# Side-chain changes in a minibinder against a Marinobacter peptidase

The target was a C40 family peptidase from Marinobacter, or possibly one domain of it: MKAEKLWQVFERYEGTPYQYGGTTVRGFDCSGFITTAFRESLGQQLPRTTSQMLRYGDVVHPGEVKPGDIVFFRIAGKDQHAGIYMGDDRFIHASTSSGVIMSELNGYYWKDRFSGARRFD

The starting design was a minibinder of 68 residues: QREGFTPEQIAMIRRMDRRLLRTGQASLAEEYARMLKGLVRSERQKRQIRRILKDPEFEDLVNDLLRQ

The site consisted mainly of two target loops, one holding Thr96 and Ser97, the other Gly107, Tyr108, Tyr109 and Trp110. The binder laid its fourth helix across them, while its second helix and the loop residue Asp55 also met target Tyr108. All structures and outcomes described here are computed predictions, plausible but untested by experiment.

Each mutant was made from the best design so far, initially the starting design, and compared with it.

## The fourth helix and the surroundings of target Tyr108

The first mutant modeled had serine in place of Ala29 and proline in place of Glu57, and it appeared to impair binding greatly. Binder Ala29, in the second helix, had rested against target Tyr108. Glu57, in the fourth, had lain along the target loop from Gly107 to Trp110 and hydrogen-bonded to the backbone of Tyr108 and Tyr109. Proline cannot supply those side-chain bonds, and serine makes a nonpolar contact more polar. Either could have done harm, but the mutant could not be placed reliably on the target.

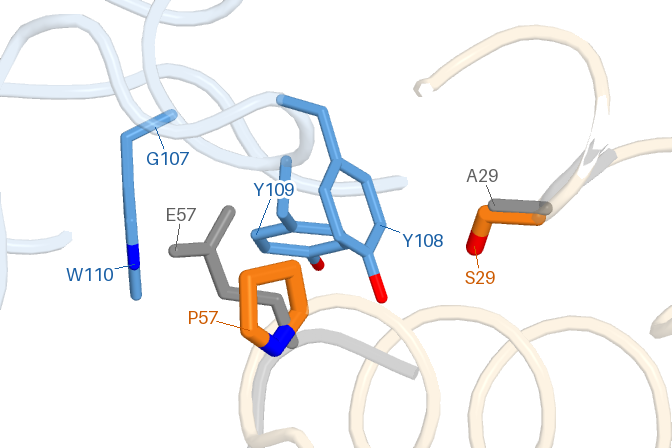
Proline in place of Glu57 and serine in place of Ala29, laid onto the earlier pose beside target Gly107 to Trp110, with old side chains gray, new ones orange and target residues blue. These views use one predicted model apiece and draw its polar contacts as dashes; a bond that most other predictions lack is treated as absent in the text.

Given lysine in place of Asp60 and glutamate in place of Leu61, the binder was predicted to bind far worse. Both original residues had leaned from the fourth helix onto target Tyr109, and Asp60 had also hydrogen-bonded to target Ser97. No dependable complex emerged. Reversing one charge and setting another against an aromatic ring were both plausible causes.

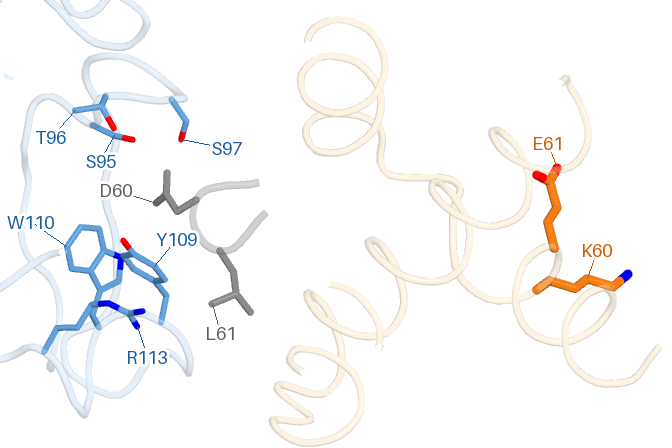
Lysine in place of Asp60 and glutamate in place of Leu61, laid onto the earlier pose near target Ser97, Tyr109 and Arg113.

Lysine in place of Gly24, with asparagine in place of Asp55, gave a binder computed to be looser than the best design so far. Both positions lay in binder loops near target Tyr108, which Gly24 had only grazed and Asp55 had both touched and hydrogen-bonded. Asparagine is generally a weaker hydrogen-bond acceptor than aspartate, which may have mattered, although the mutant's position on the target was uncertain.

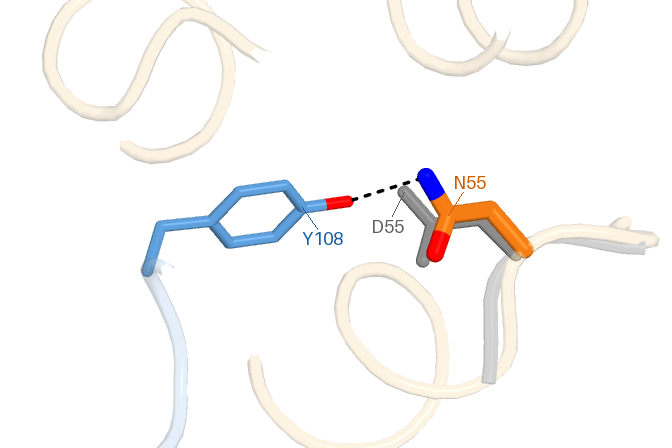
Asparagine in place of Asp55, beside target Tyr108.

With lysine in place of Gly24 and alanine in place of Glu59, the predicted affinity was much higher. Binder Lys24 only brushed target Tyr108, as glycine had. Ala59, in the fourth helix, kept little of the glutamate's contact with target Ser97, and binder Asp64 lost its contact with target Ala76. The contacts therefore did not explain the gain. Alanine favors helices, and removing a charge from this acidic stretch may have eased internal repulsion. Both changes were carried forward.

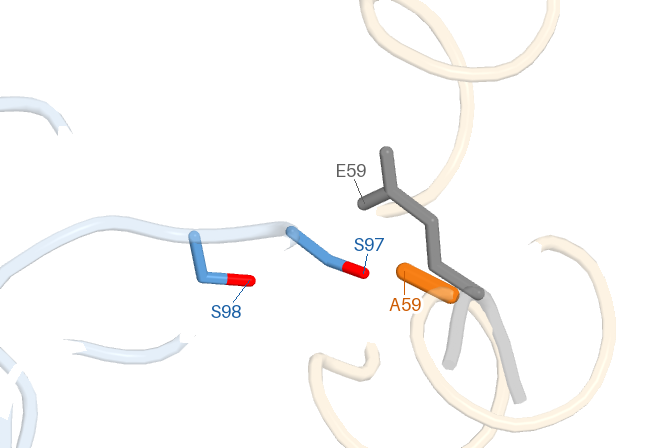
Alanine in place of Glu59, beside target Ser97 and Ser98.

## Along the target loop from Gly107 to Trp110

Set against this new best design, a mutant with asparagine in place of Asp55 and valine in place of Glu57 was predicted to bind far more weakly. It had no trustworthy bound arrangement. Valine is short, branched and nonpolar, so it could not have reproduced the glutamate's hydrogen bonds to the target backbone. Asn55 had now appeared in two unfavorable mutants, though never alone.

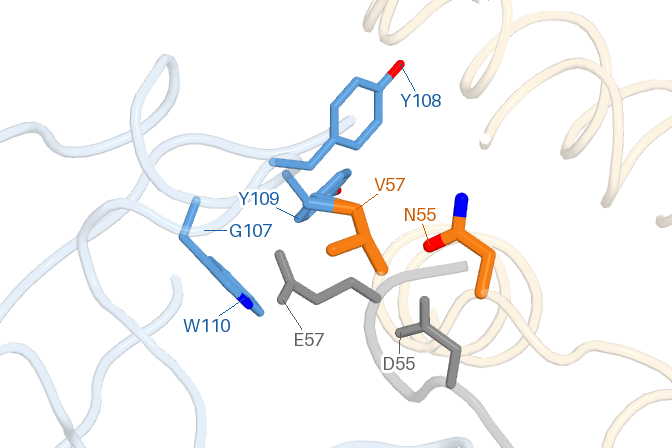
Valine in place of Glu57 and asparagine in place of Asp55, beside target Gly107 to Trp110.

There was reason to expect that glutamine in place of Glu57 made binding weaker. Glutamine lay along the same target residues and kept the hydrogen bonds to the backbone of Tyr108 and Tyr109, so the contacts alone gave no explanation. The two side chains are nearly the same shape, which pointed to charge: a carboxylate generally accepts stronger hydrogen bonds from backbone NH groups than a neutral amide does.

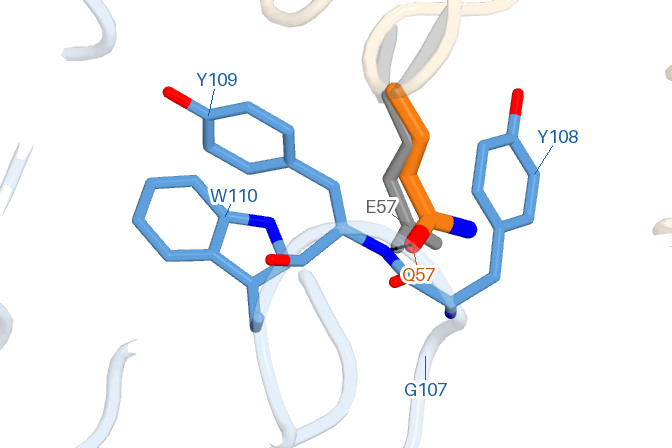
Glutamine in place of Glu57, beside target Gly107 to Trp110.

The next change modeled was glycine in place of Lys24, and it appeared to impair binding. Either residue made only glancing contact with target Tyr108, and a new contact between binder Ala26 and that tyrosine did not compensate. Because Ala59 was retained, this reversal showed that lysine made a contribution of its own. The contacts did not show why, but glycine may have left the binder loop too flexible. Lys24 stayed, and Asn55 became the likelier cause of the earlier loss when the two were paired.

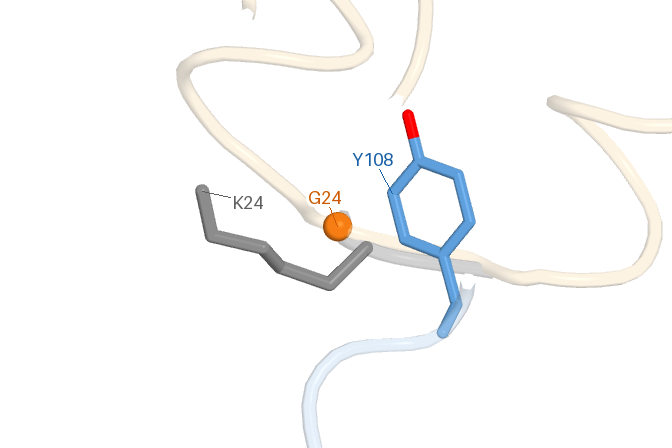
Glycine in place of Lys24, beside target Tyr108.

## The helix face over target Tyr109 and its neighbors

If given tryptophan in place of Glu57 and tyrosine in place of Leu61, the binder was expected to bind much worse. Its placement was too uncertain for new contacts to be read. Tryptophan removed the carboxylate and brought a bulky ring to the target backbone, a plausible source of trouble, but this mutant could not separate the two changes.

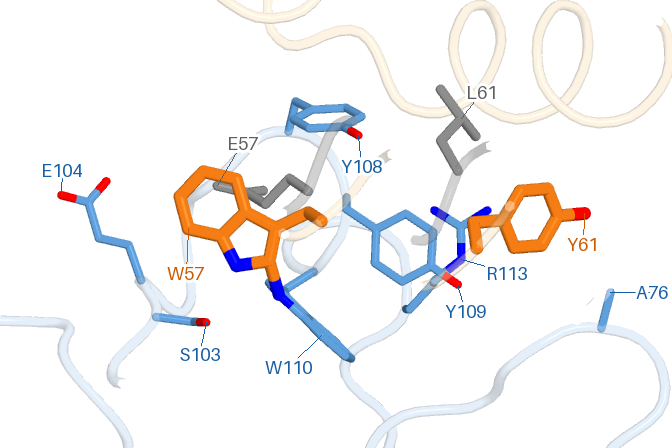
Tryptophan in place of Glu57 and tyrosine in place of Leu61, near target Tyr108, Tyr109, Trp110 and Arg113.

Glutamate in place of Asp60 gave a binder computed to be about on par with the best design so far. In that design, Asp60 hydrogen-bonded to target Ser95 and Ser97 and lay against Tyr109. Glutamate kept these contacts, reached target Trp110 and added backbone-mediated hydrogen bonds with Ser97. The cost of ordering a longer side chain may have offset the additions. Asp60 was retained.

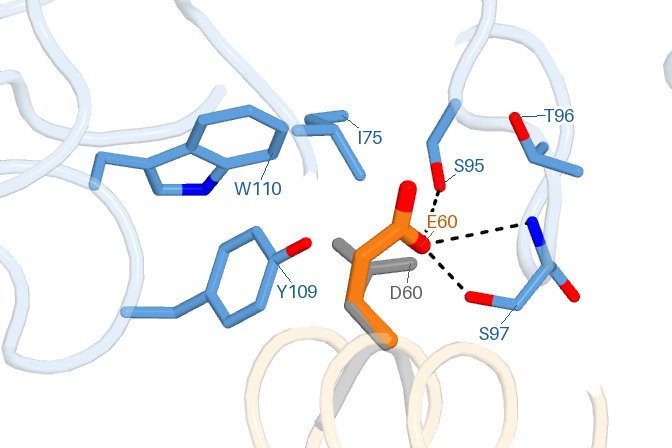
Glutamate in place of Asp60, near target Ser95, Ser97, Tyr109 and Trp110.

With tyrosine in place of Leu61 as the only change, the modeled affinity was higher. Leucine had touched only target Tyr109. Tyrosine kept that contact, extended to target Tyr108 and hydrogen-bonded to its backbone, while binder Asn63 gained a hydrogen bond to target Thr96 and a contact with Ser97. A ring with a polar tip apparently suited a surface offering both aromatic side chains and accessible backbone. Tyr61 was carried forward, and the result implicated Trp57 in the earlier double mutant.

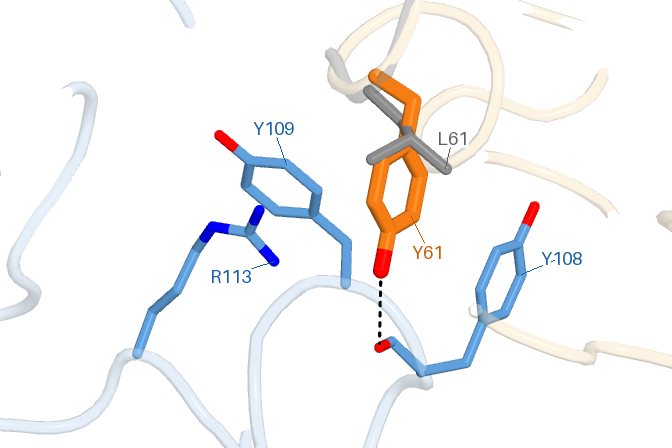
Tyrosine in place of Leu61, beside target Tyr108, Tyr109 and Arg113.

Against the design now carrying Tyr61, a mutant with glycine in place of Glu57 was predicted to bind far more weakly. The hydrogen bonds to the target backbone disappeared, as did the contacts with Gly107 and Trp110, leaving only a faint touch on Tyr108 and Tyr109. This single change isolated the importance of the glutamate, although glycine may also have loosened the helix.

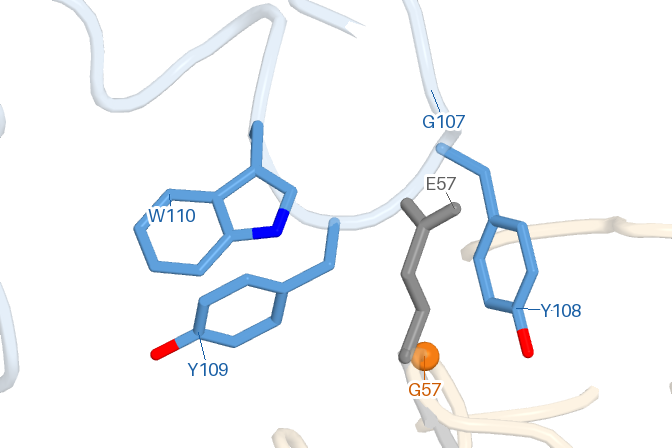
Glycine in place of Glu57, beside target Gly107 to Trp110.

## The far end of the fourth helix

Histidine in place of Asn63 was expected to make binding neither appreciably stronger nor weaker. Histidine lay against target Thr96 and Ser97 but lacked the asparagine's hydrogen bond to Thr96. Either that bond was worth little or the ring's contact made up for it. Asn63 was kept.

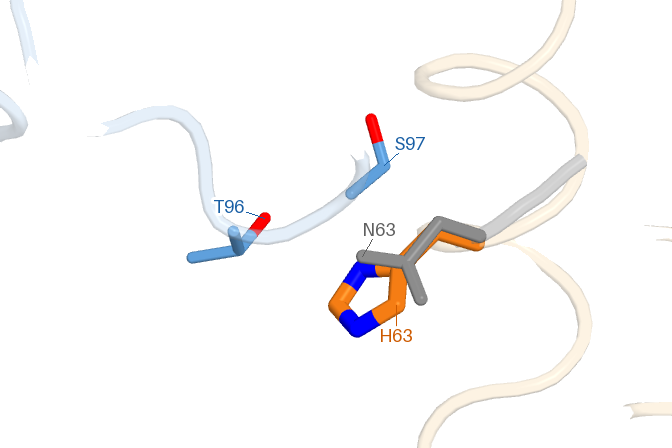
Histidine in place of Asn63, beside target Thr96 and Ser97.

Methionine in place of Ala29 was modeled together with isoleucine in place of Asp64, and the pair appeared to impair binding severely. Binder Ala29 had sat against target Tyr108, while Asp64 had touched and hydrogen-bonded to target Tyr109. Methionine may have crowded the first tyrosine, and isoleucine's side chain could not hydrogen-bond to the second. No reliable complex was obtained, and neither change could be blamed alone.

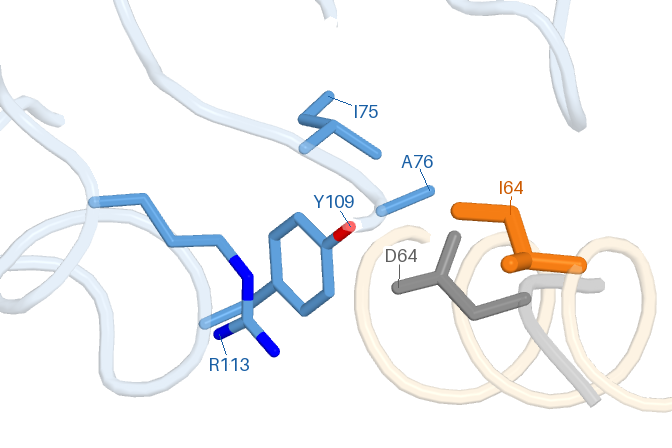
Isoleucine in place of Asp64, laid onto the earlier pose near target Ile75, Ala76, Tyr109 and Arg113.

## The binder surface around target Tyr108

Given tyrosine in place of Phe58, the binder was predicted to bind far worse. Phe58, in the fourth helix, had hydrogen-bonded to target Tyr108 through its own backbone, which tyrosine could in principle also do. That contact did not explain the loss, and the mutant's bound position was unresolved. Perhaps the added hydroxyl lacked room or a polar partner and disturbed the binder's own packing.

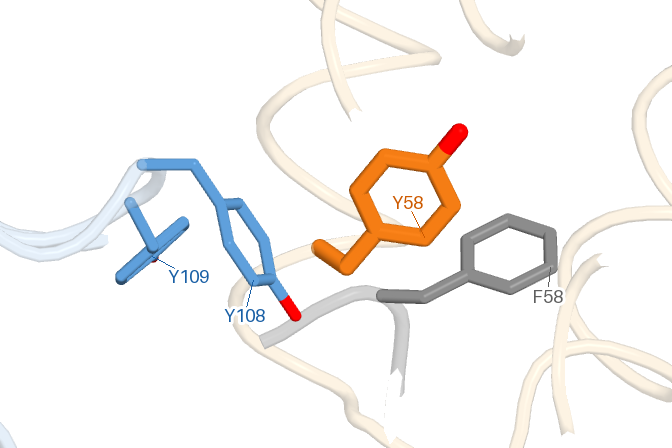
Tyrosine in place of Phe58, beside target Tyr108 and Tyr109.

Methionine in place of Ala26 gave a binder computed to be much looser than the best design so far. From the second helix, methionine pressed on target Tyr108, which alanine had scarcely reached. However, binder Tyr61 lost both its contact and its hydrogen bond with that tyrosine, and Asn63 lost its contact with target Ser97. New backbone-mediated bonds from binder Ala59 and Asp60 to Ser97 did not compensate. The larger side chain seemed to have gained its contact by shifting more valuable ones.

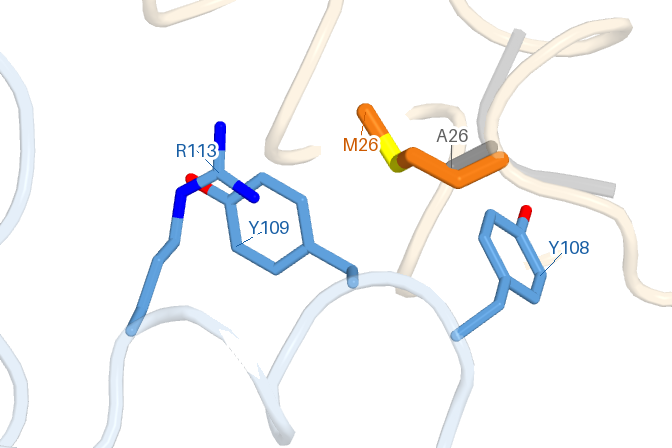
Methionine in place of Ala26, near target Tyr108, Tyr109 and Arg113.

With valine in place of Ala29 and leucine in place of Tyr61, the predicted affinity was much lower. Leucine again touched only target Tyr109, giving up the tyrosine's hold on target Tyr108. Valine still met Tyr108, but binder Lys24 and Asp55 lost their contacts with it, including the aspartate's hydrogen bond. The loss exceeded the earlier difference between leucine and tyrosine, suggesting that the branched valine added harm by displacing the target ring.

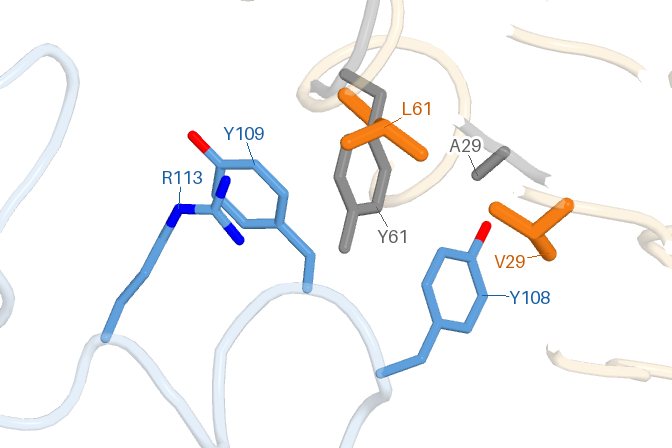
Leucine in place of Tyr61 and valine in place of Ala29, near target Tyr108, Tyr109 and Arg113.

## The whole interface

The best design overall had lysine in place of Gly24, alanine in place of Glu59 and tyrosine in place of Leu61, and it was predicted to bind far better than the starting design.

Its sequence was: QREGFTPEQIAMIRRMDRRLLRTKQASLAEEYARMLKGLVRSERQKRQIRRILKDPEFADYVNDLLRQ

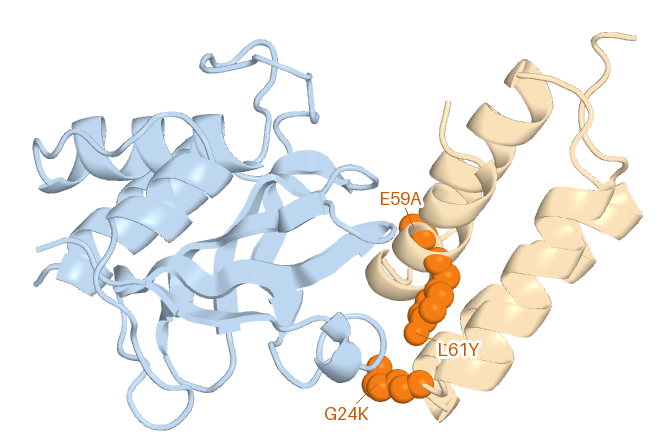
The whole final complex, with the target pale blue, the binder pale orange and the side chains that differ from the start as orange spheres.

The predictions favored a binder that held target Tyr108 and Tyr109 by both their rings and their backbone. Glutamate at binder position 57 anchored that backbone, and even glutamine fell short. Tyrosine at 61 spanned both target residues and added a hydrogen bond. Aspartates at 55 and 64 hydrogen-bonded to Tyr108 and Tyr109, respectively, although neither was changed alone. Toward the target's serines, position 60 accepted either acidic residue, and position 63 either asparagine or histidine.

Around these contacts, the predictions favored lysine over glycine at 24, phenylalanine over tyrosine at 58, and alanine at 26. Alanine was probably also preferable at 29 and 59, where the evidence came from paired changes. The changes to avoid were removing the carboxylate at 57, adding a hydroxyl at 58 and putting bulk on the second helix where it faced target Tyr108.